Fitting a nanobody to a bacterial VOC family protein

How does a protein grip a surface that offers so little grease? The site on our target, a bacterial VOC family protein, is mostly helix and loop, with a leucine, a proline and a few other nonpolar groups set among charges, amides and serines. A binder has to cover the nonpolar patches while compensating each polar group for the water it displaces. All the structures and outcomes here come from computation, and none from measurement.

The target sequence is: MIDHFEIKVVAFEECRVFYKNVLEPLGIELKWSDENAAGFGLSSEPNVRFLIEKGVSNSKCHIAFSASNKLQVSAFHQAGLSLGGKCNGKPGLRKHYAPNYYAAFLIDPEGNNVESVVYL

The starting nanobody is: QVQLVESGGGLVQAGGSLRLSCAASGFTNIFLILYWYRQAPGKEREWVAAILLSASQTEYADSVKGRFTISRDNAKNTVYLQMNSLKPEDTAVYYCYVFNREQYWGQGTQVTVSA

A model of the two together, with the target as the first chain:
């Protein structure tokens, strides 16, 4: 499937803090960073799967990160709100997507729609 | 330093109750999820219950719903597992578990339910 994905952000430091904190409850950790880029991946792997890079932001995107349970979806959402992220959908079922689709949505500091999802 | 310490295990007759405790220290993350797992002899560890500490939101395995309650002491870094209507099949070593950049497991506490 997708091996890795990268977005460009203007507010790099703010985005780095945001993603570090909202992804940690999902078992996704900051693997490396310098002043221009940061790479994230599963704590169980050495690989980087998601990256942010300082630069000119173009189109806003939608990214969904896998969760293992509903509590991780809730923790993701709470962490984002505590960092000045905006709610774009509270933790809950989205039956119109799929019968067991449980998700939450945030707007990151760059305006991207960021989701965490688990199929119950 | 991160530490997880279970206590409260013991021998109980079927239908009885026990309350397990997990003392968690060294964690500064307020969006932490604490899990209880159990492992019966010769079986894989299985998830039992979990709590999101910041919201006291809880989840349970189907096998324990309605019998077990996970909770947190508001004033302490202690999570409880209240186990009611215990069955012989609940016999296991019970572990508390936290993921915070790494996996952290407690030492385990033995629960034995006699027929």
């Amino acid at each position: 499937m997708i091996d890795h994905f990268e977005i460009k952000v203007v507010a790099f430091e703010e985005c780095r803090v945001f993603y570090k904190n909202v992804l940690e409850p999902l078992g996704i950790e900051l693997k490396w960073s310098d002043e221009n880029a940061a790479g994230f991946g599963l704590s169980s792997e050495p690989n980087v799967r998601f990256l942010i890079e300082k630069g000119v932001s173009n189109s806003k995107c939608h990214i969904a990160f896998s969760a293992s349970n509903k509590l991780q979806v809730s923790a993701f959402h709470q962490a984002g709100l505590s960092l000045g992220g905006k709610c774009n959908g509270k933790p809950g079922l989205r039956k119109h997507y799929a019968p067991n689709y449980y998700a939450a949505f945030l707007i990151d500091p760059e305006g991207n729609n960021v989701e965490s999802v688990v199929y119950l | 330093q991160v530490q997880l310490v279970e206590s409260g295990g013991g021998l109980v007759q079927a239908g009885g109750s026990l309350r397990l405790s997990c003392a968690a220290s060294g964690f500064t993350n307020i969006f932490l999820i604490l899990y209880w797992y159990r492992q019966a002899p010769g079986k894989e560890r299985e998830w039992v219950a979990a709590i999101l500490l910041s919201a006291s939101q809880t989840e349970y395995a189907d096998s324990v719903k309605g019998r077990f309650t996970i909770s947190r002491d508001n004033a302490k870094n202690t999570v409880y597992l209240q186990m009611n209507s215990l069955k012989p099949e609940d016999t296991a070593v019970y572990y508390c578990y936290v993921f915070n950049r790494e996996q952290y497991w407690g030492q385990g506490t033995q629960v034995t339910v006699s027929a």

Residues are numbered sequentially along each chain, without an antibody numbering scheme. At the start, the binder's CDR1 and CDR2 loops gather around the target's helix from K70 to S82, while CDR3 reaches toward the target's G27 and S43. Every change is made in the binder, and each variant is compared with the running best, initially this starting design.

We begin with L52I and R101W, and predicted binding is reduced. The binder's L52, in CDR2, rests against target L71, S74 and A75, while R101, in CDR3, only grazes target E24, E29 and S43. The variant cannot be placed reliably, so either the reshaped side chain at 52 or the bulky tryptophan could be responsible.

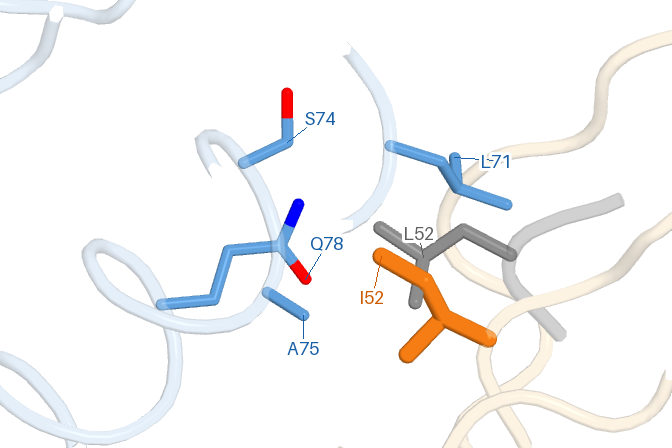
L52I near target L71, S74, A75 and Q78, with the old side chain gray, the new one orange and the target's residues blue. Dashes in these pictures mark polar contacts in a single prediction; the discussion ignores those that don't recur across predictions.

With L52I and S54V, predicted binding is greatly reduced. The binder's S54, also in CDR2, hydrogen-bonds to target Q78, which a valine side chain cannot do. No dependable model of the complex emerges, but that missing hydroxyl is a plausible cost.

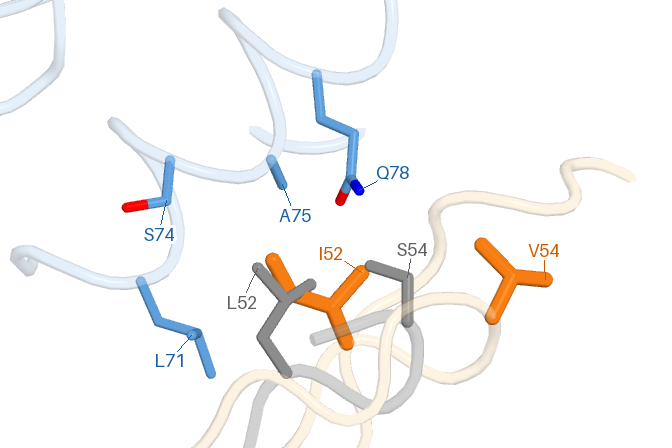
L52I and S54V beside target L71, S74, A75 and Q78.

F31M with R101P is predicted to be strongly deleterious. The binder's F31, in CDR1, lays its ring across target Q78, A79 and S82. Methionine gives up that flat face, and proline constrains the CDR3 backbone. Either could explain why the variant finds no clear position.

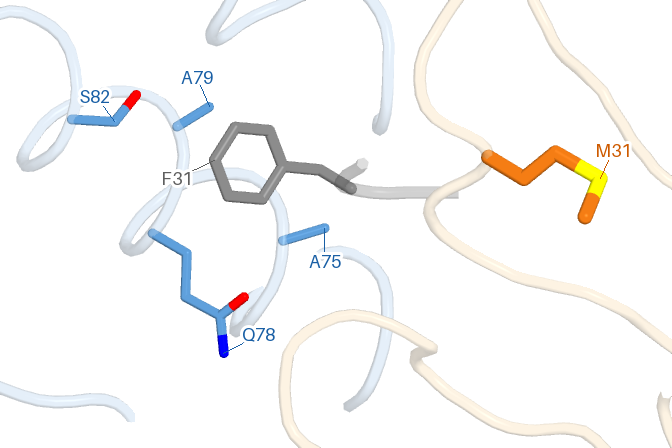
F31M overlaid on the earlier design's pose, with target Q78, A79 and S82.

The variant carrying I33L and I51Y is far inferior by the score. In CDR1, I33 sits against target L71 and Q72, while I51 in CDR2 only brushes L71. The new arrangement is uncertain. Leucine may fit less snugly, or the large tyrosine may disturb CDR2.

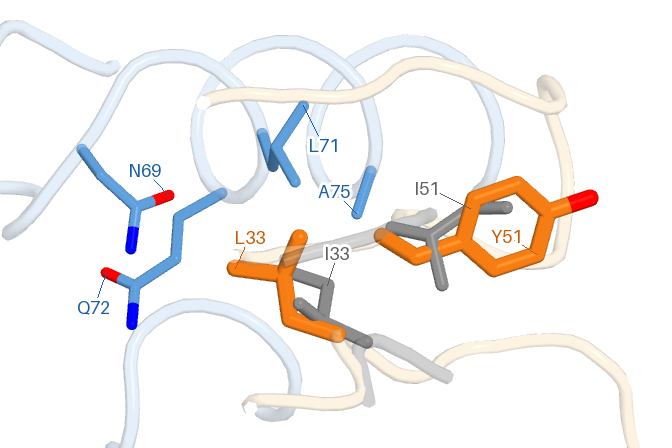
I33L and I51Y overlaid on the earlier design's pose, near target L71 and Q72.

L52M and Q57S leave predicted binding much reduced. The binder's Q57, in CDR2, leans on target L71 and hydrogen-bonds to S74. Serine is probably too short to do both, and methionine is floppier than leucine, though no trustworthy structure is available to check either idea.

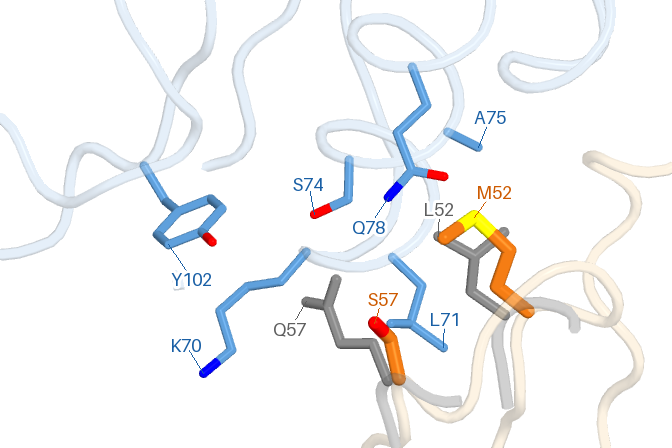
L52M and Q57S with target K70, L71, S74 and A75.

F31Y together with Q57E is predicted to be neutral. Tyrosine covers target Q78, A79 and S82 as phenylalanine does, and glutamate keeps both the contact with L71 and the bond to S74. Each preserves the shape it replaces. New hydrogen bonds, from the binder's Y35 to target Q72 and from the R101 backbone to target E24, bring no net gain, so the starting design stays.

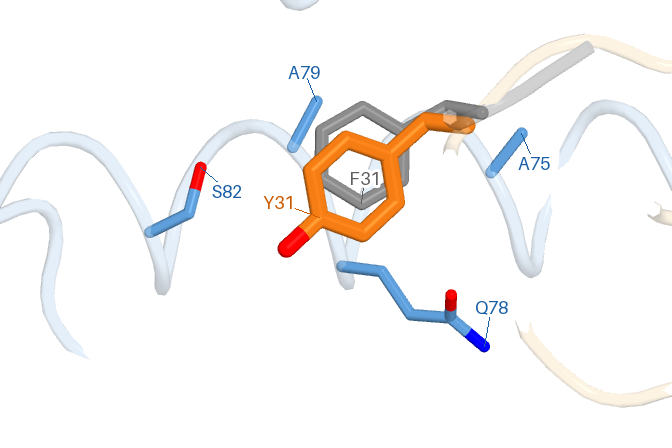
F31Y beside target A75, Q78, A79 and S82.

For L52S with T58G, predicted binding is sharply reduced. Serine removes most of the nonpolar bulk facing target L71 and A75. The binder's T58 hardly reaches L71, but a glycine there could loosen CDR2. These remain guesses, since the variant has no well-defined placement.

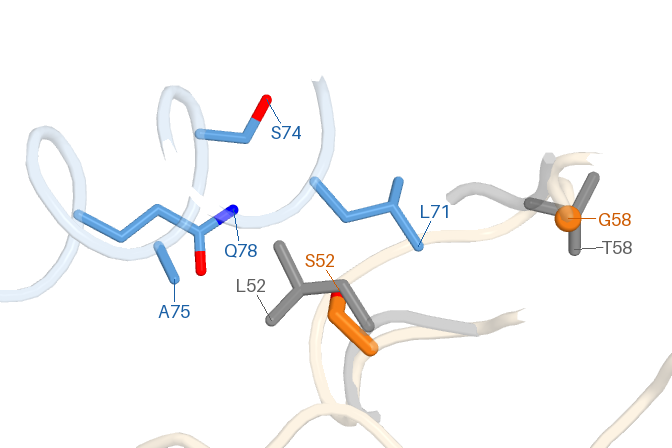
L52S and T58G overlaid on the earlier design's pose, near target L71, S74 and A75.

Next come N29K and F99L, which are inferior by the score. In CDR1, lysine turns a glancing contact with target E24 into a salt bridge. In CDR3, however, leucine only skims G27 and S43, where the phenylalanine ring lies flush. The binder's Y35 gains a bond to Q72, and E59 loses its packing against K70. An exposed salt bridge may be too little to repay the lost packing.

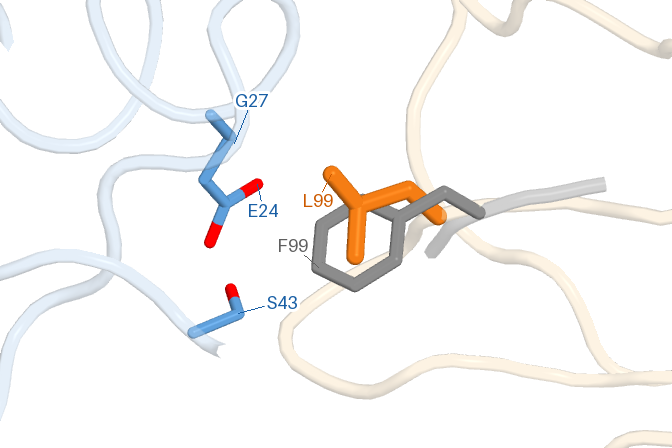
F99L with target E24, G27 and S43.

F31Y combined with E59S is predicted to be highly deleterious, and the complex is left unresolved. The binder's E59, in CDR2, lies along target K70 and L71 and forms a salt bridge with K70. Because F31Y is tolerated alongside Q57E, suspicion falls on the serine, which lacks both glutamate's reach and its charge.

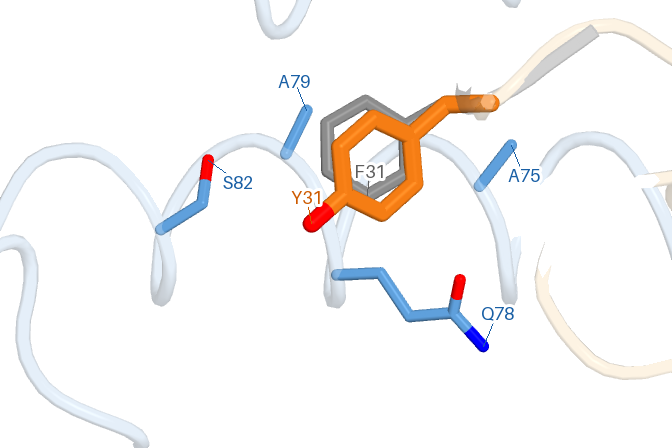
F31Y overlaid on the earlier design's pose, with target Q78, A79 and S82.

S54R and N100Q give a variant that is greatly inferior by the score. A long, charged arginine replaces the small serine bonded to target Q78, while N100 in CDR3, marginally in touch with target E24, grows by one carbon. Crowding near Q78 is conceivable, but the model is too uncertain to show it.

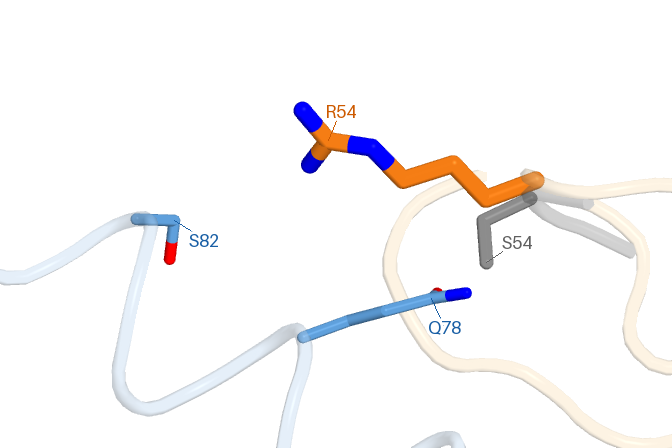
S54R near target Q78 and S82.

With A50V and I51Y, predicted binding is again heavily reduced. Both original CDR2 residues scarcely meet target L71, so their contacts do not explain the result. The added bulk may distort the loop, as the variant has no convincing docked position.

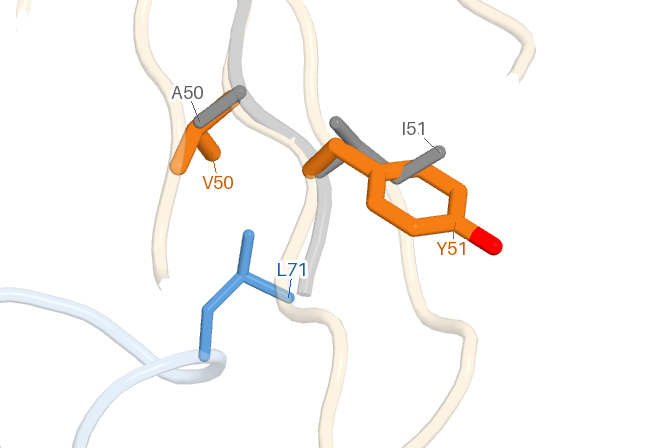
A50V and I51Y overlaid on the earlier design's pose, beside target L71.

Now take N29Y and R101N, where predicted binding is greatly improved. Tyrosine spreads over target N21, E24 and P25 and hydrogen-bonds to the N21 backbone, a surface that asparagine leaves almost unused. N101 bonds to target K20, and its backbone bonds to E24. A neutral amide plausibly suits a neighboring lysine better than a positive arginine does. The binder's F99 also settles against E24, and Y35 bonds to Q72. The changes share the credit, and both enter the running best.

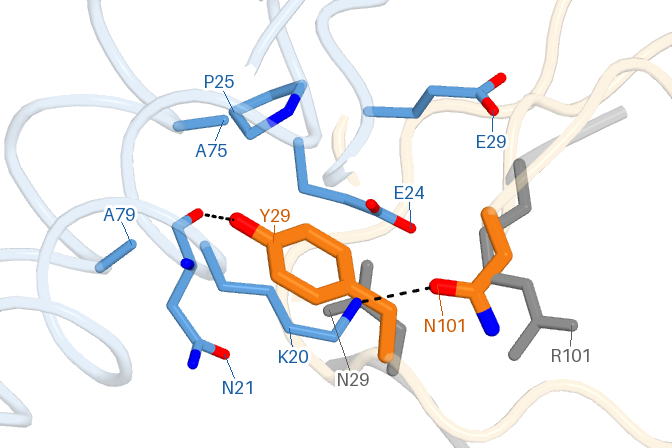
N29Y and R101N with target K20, N21, E24 and P25.

Q57E with E102R is predicted to be beneficial. E57 keeps glutamine's contacts with target L71 and S74, and position 102, in CDR3, has no persistent target contact before or after. The gains appear elsewhere: the binder's E59 bonds to the K70 backbone, and F99 extends onto target I28 and E29. The changed residues' own contacts do not explain the advance, but both are carried forward.

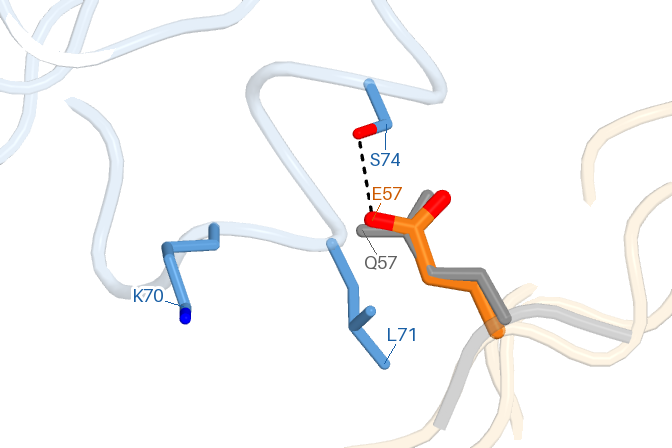
Q57E beside target K70, L71 and S74.

I51R and F99Q are predicted to be deleterious. Position 51 remains at the fringe of target L71. Glutamine gives up the ring's broad contact with E24, G27, I28, E29 and S43, keeping only a faint touch on G27 and S43. The binder's N100 picks up bonds to E24 and S43, but N101 loses its bonds to K20 and E24, and E59 its bond to the K70 backbone. As with leucine, losing the ring seems costly.

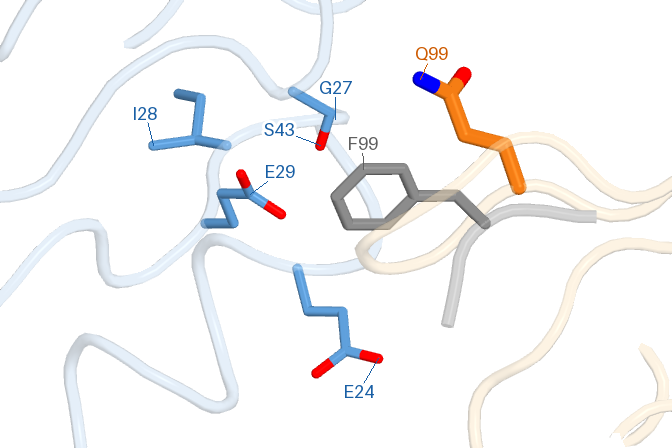
F99Q with target E24, G27, I28, E29 and S43.

Y35P paired with A50V is far inferior by the score. The binder's Y35, in CDR1, hydrogen-bonds to target N69 and Q72. Proline can supply neither bond and may strain the backbone, while valine adds bulk near target L71. Where this variant would sit is unclear.

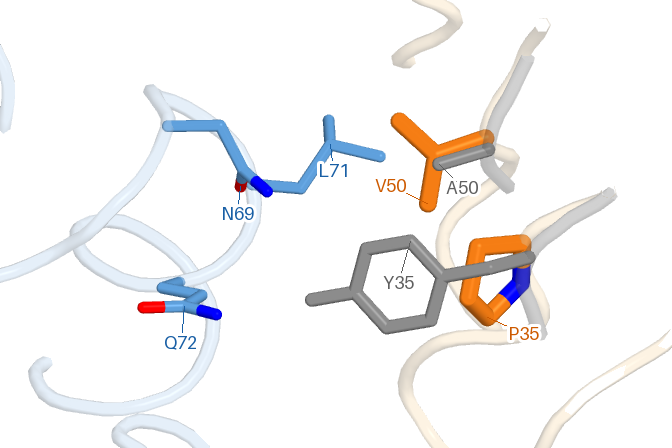
Y35P and A50V overlaid on the earlier design's pose, near target N69, L71 and Q72.

With L52Q and S54L, predicted binding is substantially reduced. Glutamine takes over the hydrogen bond to target Q78 but abandons the packing against L71, S74 and A75. L54 makes no lasting contact, and the binder's E57 loses its bond to S74. Keeping a partner for Q78 apparently cannot make up for uncovering the nonpolar patch.

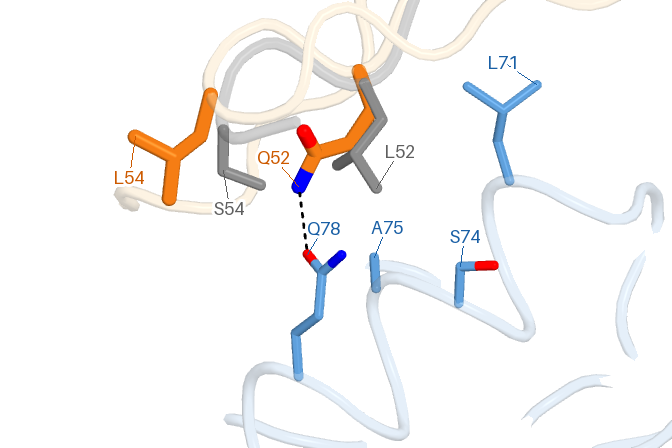
L52Q and S54L with target L71, S74, A75 and Q78.

For F99H and N100E, predicted binding is improved. Histidine still lies against target G27 and trades phenylalanine's wider packing for hydrogen bonds to S43 and to both the side chain and backbone of E24. E100 bonds to E24 through its own backbone, so its charge has no evident role. The binder's L52 slips off S74. A flat ring with polar edges seems to suit this spot, although the histidine is never tested alone. The pair joins the running best.

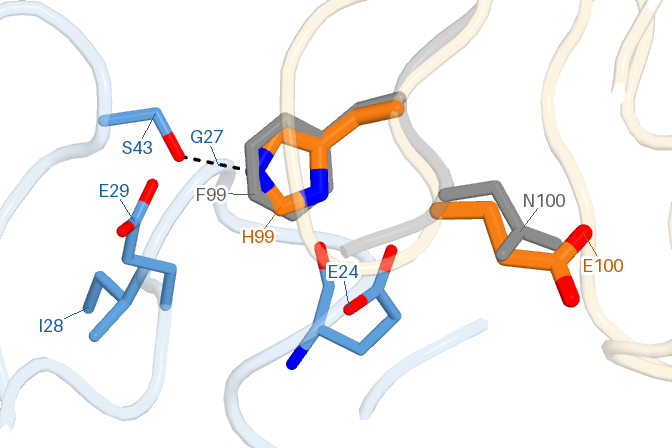
F99H and N100E beside target E24, G27 and S43.

I33D with N101R is predicted to be severely deleterious, and no reliable complex is obtained. Aspartate puts a charge where isoleucine meets target L71 and Q72, and the returning arginine removes the amide that bonds to target K20. Either could do the damage.

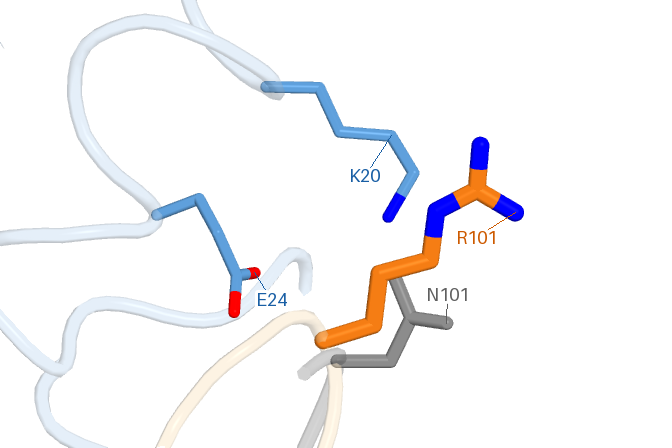
N101R overlaid on the earlier design's pose, with target K20 and E24.

N101G and Q103D are inferior by the score. Glycine keeps the backbone bond to target E24 but has no side chain for K20, and aspartate loses the contact that Q103, in CDR3, makes with target S43. The binder's H99 also lets go of E24. CDR2 regains some packing, and E59 swaps its backbone bond with K70 for a salt bridge, but this seems insufficient to offset the losses in CDR3.

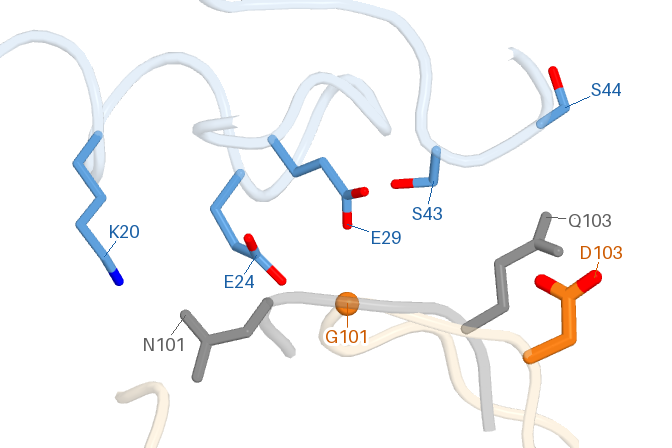
N101G and Q103D near target K20, E24 and S43.

The overall best design therefore carries N29Y, Q57E, F99H, N100E, R101N and E102R. Its predicted binding is greatly improved over the start, and its interface is modelled with confidence.

Its sequence is: QVQLVESGGGLVQAGGSLRLSCAASGFTYIFLILYWYRQAPGKEREWVAAILLSASETEYADSVKGRFTISRDNAKNTVYLQMNSLKPEDTAVYYCYVHENRQYWGQGTQVTVSA

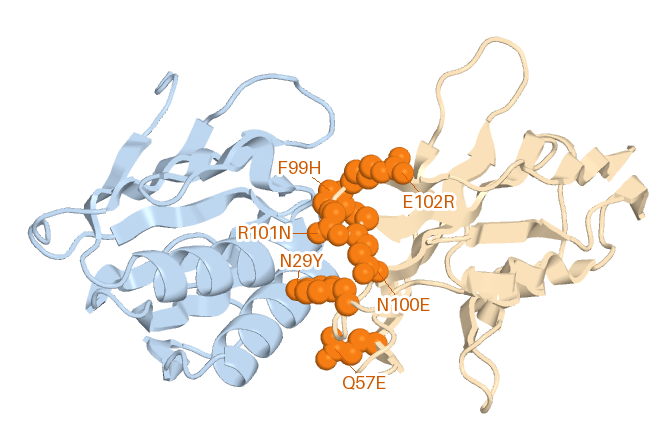
The whole final complex, with the target pale blue, the binder pale orange and the side chains that differ from the start as orange spheres.

So what does this target want? Because the changes come in pairs, preferences at single positions are inferences. Along the helix around target L71, the predictions favor keeping what is there: nonpolar I33 and L52 against L71, an aromatic ring at 31 over Q78, A79 and S82, and Y35 bonded to Q72. They also favor a small serine at 54 for Q78, glutamine or glutamate at 57 for S74, and glutamate at 59 for K70.

The predicted gains in contact lie mostly around target E24. Here the predictions favor tyrosine at 29 over N21 and P25, a flat ring at 99, preferably one that can hydrogen-bond to E24 and S43, and a neutral amide at 101 for K20, with glutamine at 103 resting on S43. They disfavor replacing L52, adding bulk at 50, 51 or 54, putting a charge at 33, introducing proline or glycine at the loop positions tried, and giving up the ring at 99.